The target was the murein hydrolase activator EnvC from Acetobacteraceae.

Target sequence: MAGRVVSQFGADGTTGQTWSTPPGARVVSPCSGQVAFADTFRSYGLLLIMDCGDGYHVVLSGLDRLDAGVGQKVSAGEAVGQMGRPSSGRPSLYVELRRRGRAVDPRPWLAGNGRTG

Starting binder sequence: MPDIIVVENKKEAEERLKEVLKENPNVDVEIEPVEGYDKDGNLFTKGVTVIDKKTGEPIALILYTVYQ

The two are predicted to dock like this:
């Protein structure tokens, strides 16, 4: 995924990363897996949850458009959505990795999955 | 961000919901059902959102996949 981390896992007790992305950036799946959730989620905007197997789930929040639906199988690097084009500033993508229901540092996992972003 | 809890079945989801409620004993909650359908219209994902009624903020999203 294109962009840079502006809030790191563990900062101020956070359980995920916040990325600043270019407007309109394509959001790609960080794993080969299946979409478990894909919908608007209250004040968080569009939320996408990937079942990456082996107890891993990836949570993506802040998308402007979802391009994958519940039950859809996707490959790592496949586009699953798009970031918005806010009137000022850059859009933010929130990324959280969970292993068996617990939030974990995504950095080793993202580095190991051949991320293309 | 609320707790995002994805489990394998309804029984595990119910157990995790009890835990969320025990961890938040003084919060007046609303339990909102969640259903996710695949492209063929089959129910694929089910669960609940646990919402703090005073703030309107979700505390947890608890999901499980539904086979068949």
């Amino acid at each position: 995924m294109a962009g840079r981390v502006v809030s790191q896992f563990g900062a101020d007790g956070t359980t995920g990363q916040t990325w600043s992305t270019p407007p309109g950036a394509r959001v790609v799946s960080p794993c080969s897996g299946q979409v478990a959730f894909a919908d608007t989620f209250r004040s968080y905007g569009l939320l996408l949850i990937m079942d990456c197997g082996d107890g891993y789930h990836v949570v993506l929040s802040g998308l402007d458009r979802l391009d994958a639906g519940v039950g859809q199988k996707v490959s790592a690097g496949e586009a699953v959505g798009q970031m918005g084009r806010p009137s000022s500033g850059r859009p933010s993508l929130y990324v959280e990795l969970r292993r068996r229901g617990r939030a974990v540092d995504p950095r080793p996992w993202l580095a190991g999955n051949g991320r293309t972003g | 961000m609320p707790d995002i809890i994805v489990v394998e079945n309804k029984k595990e989801a119910e157990e995790r919901l009890k835990e969320v409620l025990k961890e938040n004993p003084n919060v007046d909650v609303e339990i909102e059902p969640v259903e996710g359908y695949d492209k063929d219209g089959n129910l694929f994902t089910k669960g609940v959102t646990v919402i703090d009624k005073k703030t309107g903020e979700p505390i947890a999203l608890i999901l499980y996949t539904v086979y068949q």

All structures and effects on binding described here were a prediction model's best guesses, and none was measured.

The first variant combined Phe44His, Thr45Trp and Gly56Tyr. In the starting binder, Phe44 lay against the target's Gln34, Val70 and Gly71, Thr45 hydrogen-bonded to the backbone of target Ala36, and the Gly56 backbone bonded to target Arg42. Computed binding went down, so the starting design remained the parent sequence. The model could not place the variant reliably. Bulky rings may have disrupted the hydrogen-bonding sites, but no single mutation could be blamed.

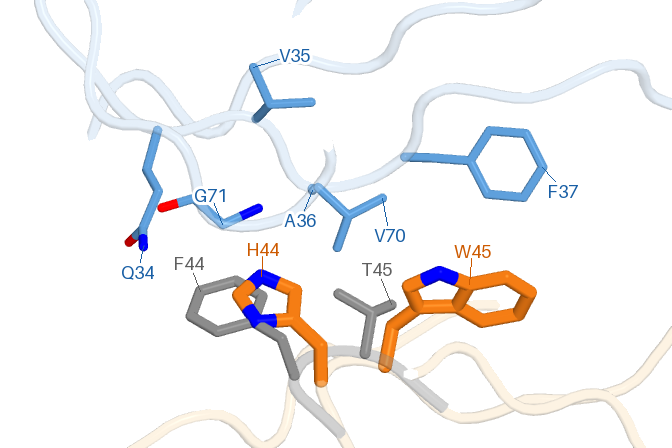
Phe44His and Thr45Trp, with old side chains in gray and new ones in orange, near target Gln34, Ala36 and Val70 in blue. Dashes in these pictures mark polar contacts in a single prediction; only those that persist from model to model count as bonds in the text.

Arg16Phe, Gly36Lys and Thr49Ile came next. The binder's Arg16 and Gly36 only grazed target Gly101 and Val70, respectively, while its Thr49 rested on target Phe41. The modelled interaction got much stronger, and all three mutations entered the parent sequence. Phe16 now lay against target Gly101 and Arg102, and binder Ile49 kept the Phe41 contact. Lys36 stretched across target Phe37 and Val70 and formed a salt bridge with Asp39. Lysine's greasy stem and charged tip plausibly suited that mixed patch, though the credit belonged to the set.

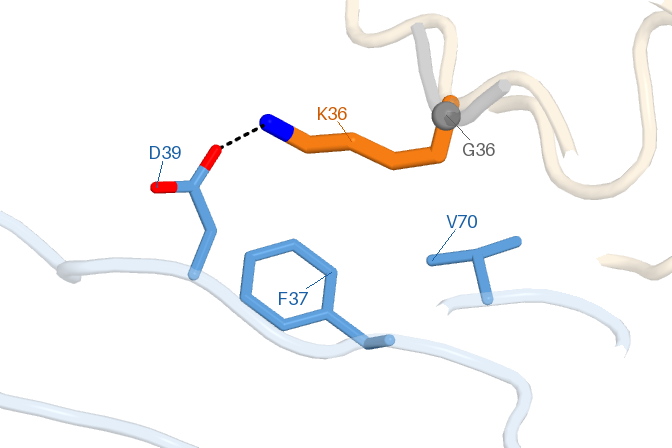
Gly36Lys beside target Phe37, Asp39 and Val70.

Lys36Leu, Thr45Met and Leu63Ile replaced that lysine, the threonine bonded to target Ala36, and a leucine touching target Phe37. By the model, this variant was far less likely to bind. No trustworthy pose emerged, but leucine could not make the salt bridge and methionine lacked threonine's hydroxyl, so lost polar contacts were a reasonable suspicion.

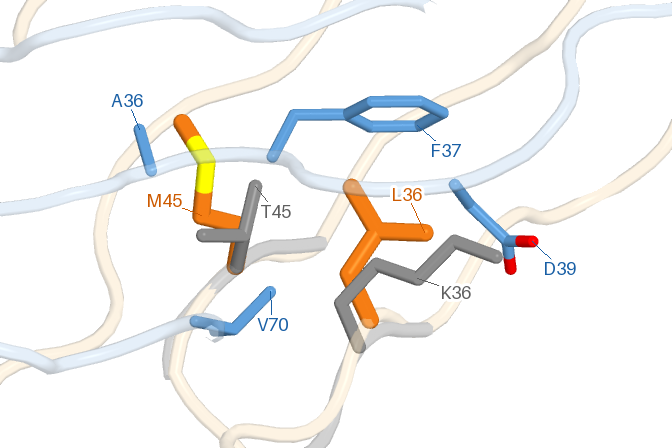
Lys36Leu and Thr45Met, laid onto the parent's pose, near target Ala36, Phe37, Asp39 and Val70.

Another variant carried Asp3Glu, Phe16Arg and Lys36Gly. Binder Asp3 had formed a salt bridge with target Arg98, Phe16 had covered target Gly101 and Arg102, and Lys36 had engaged target Phe37, Asp39 and Val70. Computed binding fell steeply. Glu3 kept its salt bridge, but Gly36 merely brushed Val70. Arg16 bonded to the Gly101 backbone while sitting near the target's positive Arg98 and Arg102. Charge repulsion and the missing lysine probably both contributed.

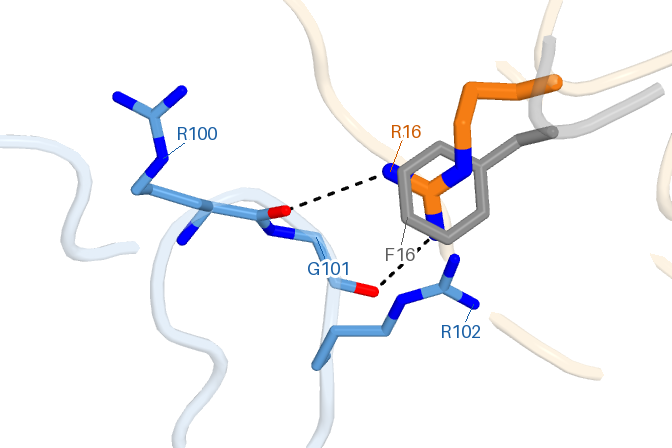
Phe16Arg next to target Arg100, Gly101 and Arg102.

Ile5Asp altered a single binder residue, on the first strand, that had leaned on target Gly101. The modelled interaction became much weaker. Although Asp5 gained a salt bridge with target Arg98, binder Ile4 traded target Phe41 and Ile49 for Leu47, and binder Phe16 left Gly101. The new charge pair apparently could not repay the disturbed nonpolar packing.

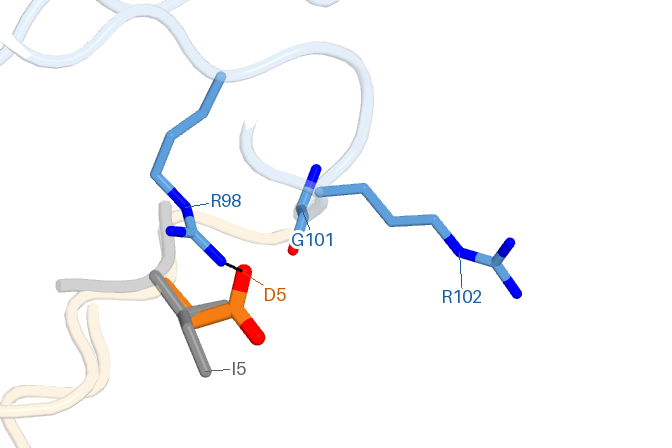
Ile5Asp with target Arg98, Gly101 and Arg102.

Asp3Glu and Phe16Arg were then paired with Lys36Gln, again changing the binder's contacts with target Arg98, the Gly101 loop and the Phe37 patch. Computed binding went down. Glu3 and Arg16 made only glancing contacts, but Gln36 lay on target Phe37 and Val70 and hydrogen-bonded to Asp39 and the Ala38 backbone. The otherwise identical Gly36 variant had fallen further, suggesting that a long polar side chain was useful here even without a charge.

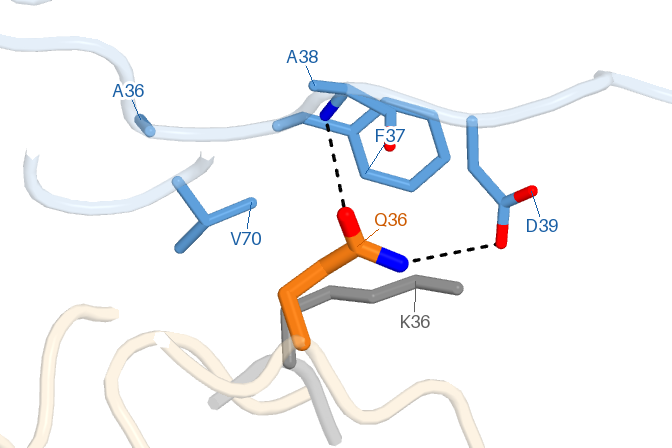
Lys36Gln among target Phe37, Ala38, Asp39 and Val70.

Phe44His was tried alone, replacing the binder ring that met target Gln34, Val70 and Gly71. Computed binding stayed about the same, and the parent sequence was kept. His44 preserved those contacts and added a hydrogen bond to Gln34, to no evident benefit. This hinted that the first variant had suffered from its other mutations, although its parent sequence differed.

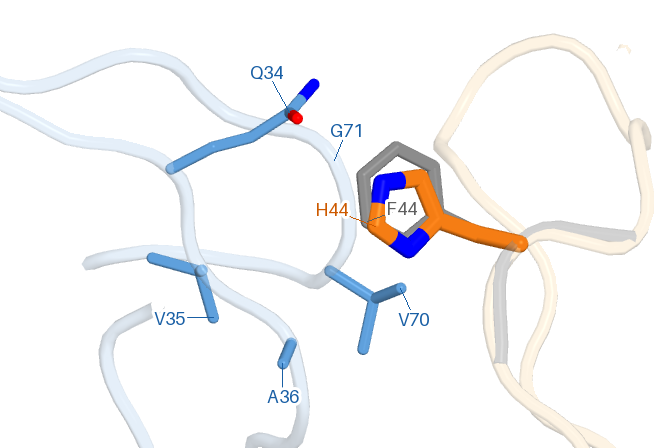
Phe44His against target Gln34, Val70 and Gly71.

Thr45Val exchanged the binder hydroxyl that bonded to the backbone of target Ala36 for a methyl group. The model judged this variant less likely to bind. Val45 scarcely reached Ala36, and new contacts from binder Phe44 to that alanine and binder Glu57 to target Ser43 did not compensate. Because valine and threonine are similar in shape, the lost hydrogen bond was the likely cause.

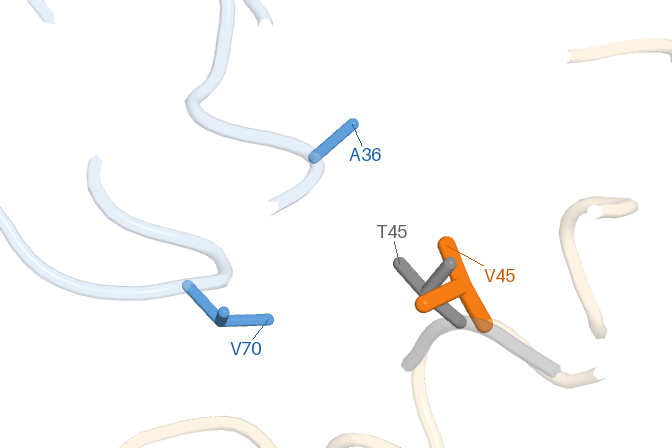
Thr45Val near target Ala36 and Val70.

Thr65Val made the same exchange on the binder's fourth strand, where the threonine lightly touched target Asp51. The modelled interaction weakened. Val65 found no lasting partner on the target. A hydroxyl probably suited the nearby carboxylate better, though so faint a contact was thin evidence.

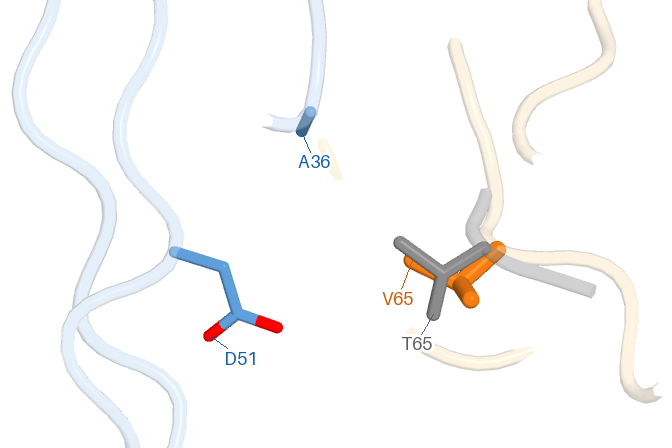
Thr65Val near target Ala36 and Asp51.

Phe44Asn put a small amide in place of the binder ring lying on target Gln34, Val70 and Gly71. Computed binding went up, and Asn44 joined the parent sequence. It retained only the Val70 contact, so the contacts did not explain the gain. Together with the histidine result, it suggested that this position had no need for a large hydrophobic ring.

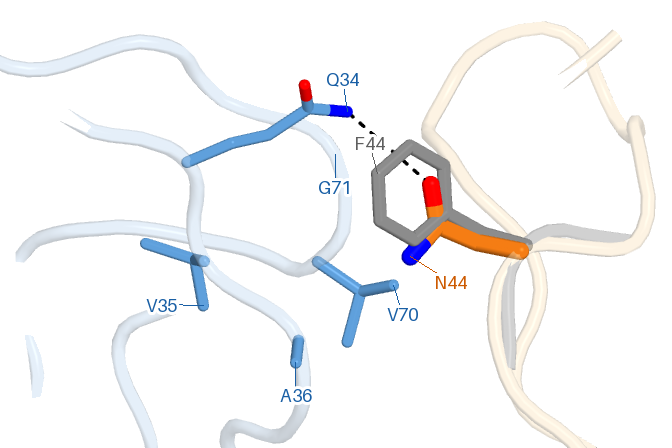
Phe44Asn with target Gln34, Val70 and Gly71.

Val6Pro changed a residue on the binder's first strand that sat against target Ile49 and His57. This variant was more likely to bind, by the model, and became the parent sequence. Pro6 kept both partners and also reached target Val59 and Arg98. The binder's Glu8, Glu57 and Leu63 gained contacts with target Gly55, Tyr44 and Ile49, respectively, while a few others disappeared, including the salt bridge from binder Asp3 to target Arg98. The compact ring seemed to fit this largely nonpolar surface, and it may also have steadied the backbone.

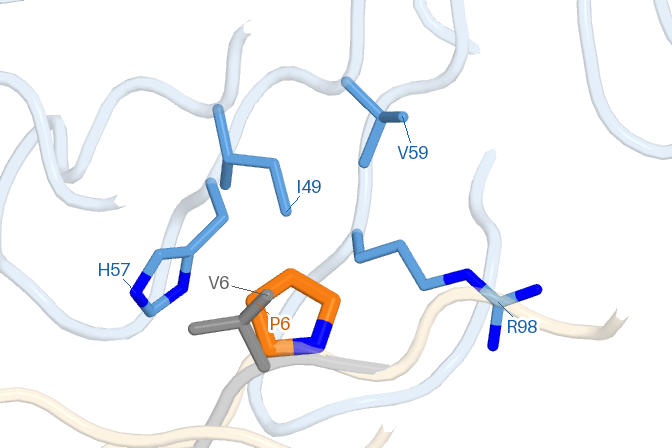
Val6Pro against target Ile49, His57, Val59 and Arg98.

Pro6Tyr, Phe16His and Glu19Phe were introduced together. Besides that proline, they replaced binder Phe16, which by then spanned target Arg100, Gly101 and Arg102, and binder Glu19, which formed a salt bridge with Arg102. A large drop in computed binding followed. Tyr6 touched target Ala36, Ile49 and His57 but not Val59 or Arg98, and neither His16 nor Phe19 held on to the target. Poor fit at position 6, loss of the helix's grip, or both could have been responsible.

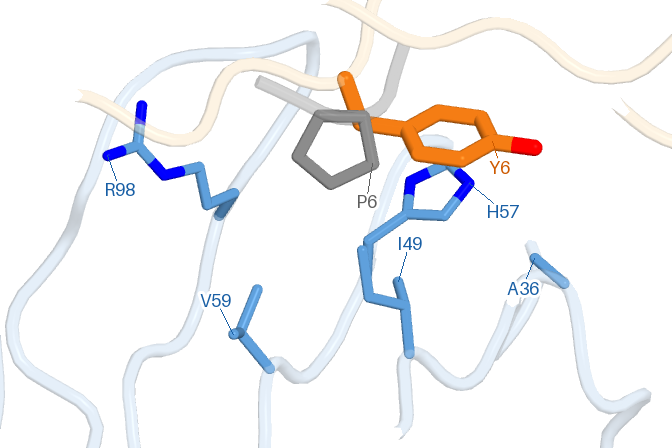
Pro6Tyr among target Ala36, Ile49, His57, Val59 and Arg98.

Val7Ile enlarged a binder loop residue that skimmed target His57, Arg100 and Gly101. The modelled interaction got weaker. Ile7 made the same marginal contacts, while binder Leu63 came away from target Ile49. The extra bulk may have nudged the binder, but nothing at position 7 itself explained the result.

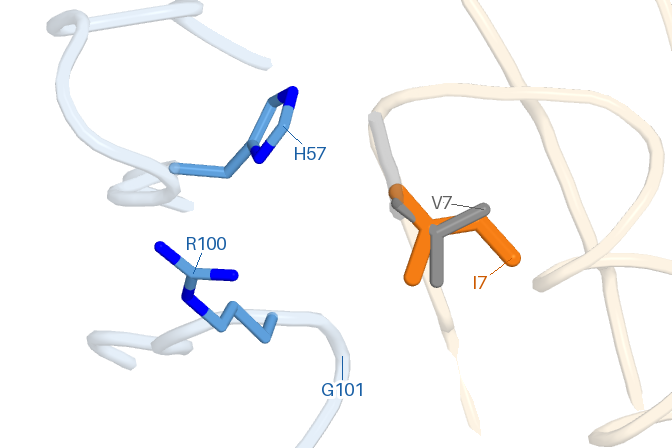
Val7Ile near target His57, Arg100 and Gly101.

Pro6Gln swapped out the binder ring nestled among target Ile49, His57, Val59 and Arg98. The model rated the variant far less likely to bind and gave it no dependable placement. A flexible polar side chain was presumably a poor match for a site that had accepted valine and preferred proline.

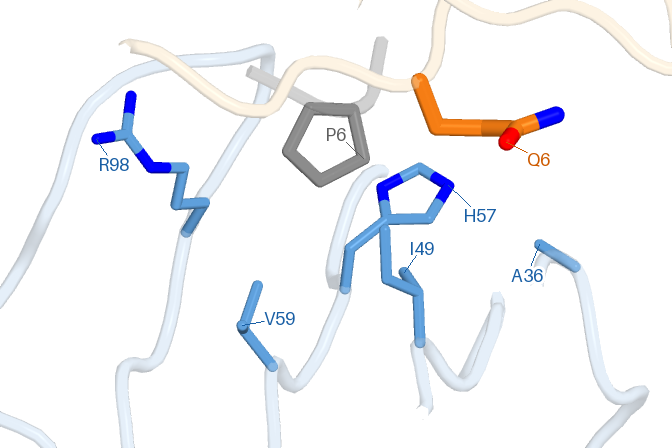
Pro6Gln with target Ile49, His57, Val59 and Arg98.

Lys36Arg changed the binder side chain that crossed target Phe37 and Val70 to pair with Asp39. The modelled interaction was essentially unchanged, and lysine stayed in the parent sequence. Arg36 reproduced the packing and salt bridge, while binder Asp3 regained target Arg98 and a backbone hydrogen bond appeared between binder Pro6 and target Gly101. Either long, positive side chain appeared to serve.

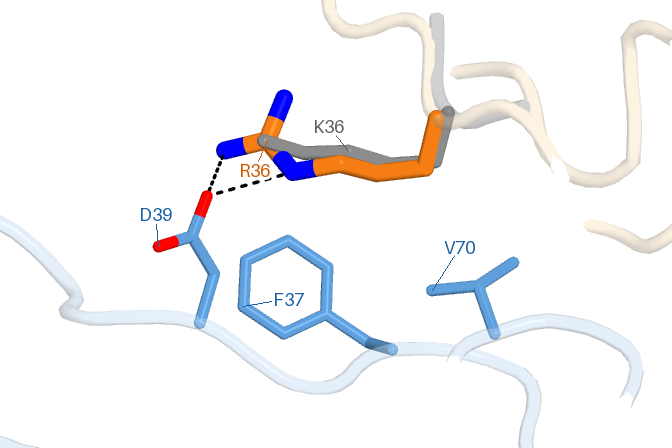
Lys36Arg beside target Phe37, Asp39 and Val70.

Ile5Gln, Asp38Gln and Thr65Asn made up another variant. Binder Ile5 had rested on target Gly101, Asp38 had grazed target Val70 and Gly71, and Thr65 by then hydrogen-bonded to target Asp51. Computed binding went down sharply. The pose was too uncertain to reveal new contacts. Losing the hydrophobic Ile5 echoed Ile5Asp, but the other mutations could also have mattered.

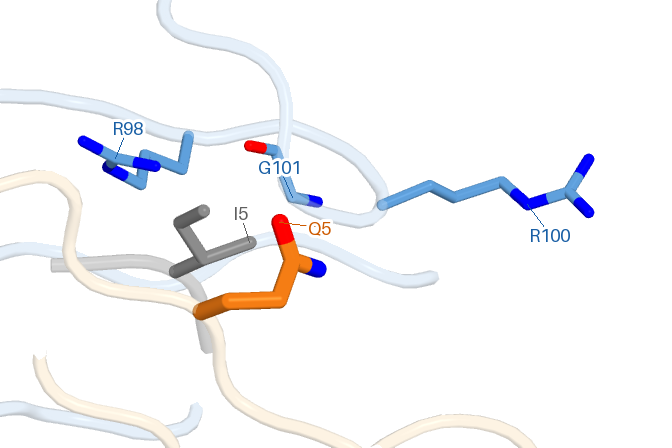
Ile5Gln near target Arg98, Arg100 and Gly101.

The best design overall carried Val6Pro, Arg16Phe, Gly36Lys, Phe44Asn and Thr49Ile. By the model, it was far more likely to bind than the starting design, and its interface was predicted with confidence.

Final binder sequence: MPDIIPVENKKEAEEFLKEVLKENPNVDVEIEPVEKYDKDGNLNTKGVIVIDKKTGEPIALILYTVYQ

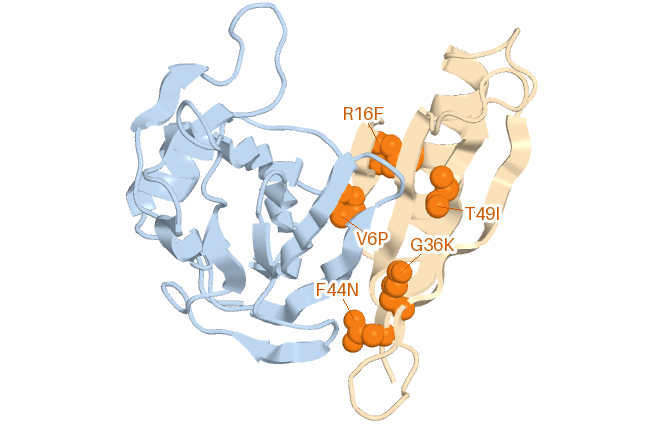
The final complex, with the target in pale blue, the binder in pale orange and side chains that differed from the start as orange spheres.

The predictions favored a binder that covered the target's exposed strands with nonpolar side chains. Binder Ile4 and Pro6 shared the surface around target Ile49 and Val59, while binder Pro2, Ile49, Pro58, Leu61 and Leu63 covered the region of target Phe37 and Phe41. At the target's Gly101 loop, the favored arrangement was the binder's hydrophobic Ile5 and aromatic Phe16, with its Glu19 opposite target Arg102. Elsewhere on the binder, the model preferred lysine or arginine at 36 to reach target Asp39, threonine hydroxyls at 45 and 65 facing target Ala36 and Asp51, and a small amide at 44.

The predictions argued against polar replacements at binder position 5, long or bulky ones at 6, isoleucine at 7 and valine at 45 or 65. Less directly, since it was only changed alongside other mutations, they also disfavored a positive charge at binder position 16, beside the target's arginines.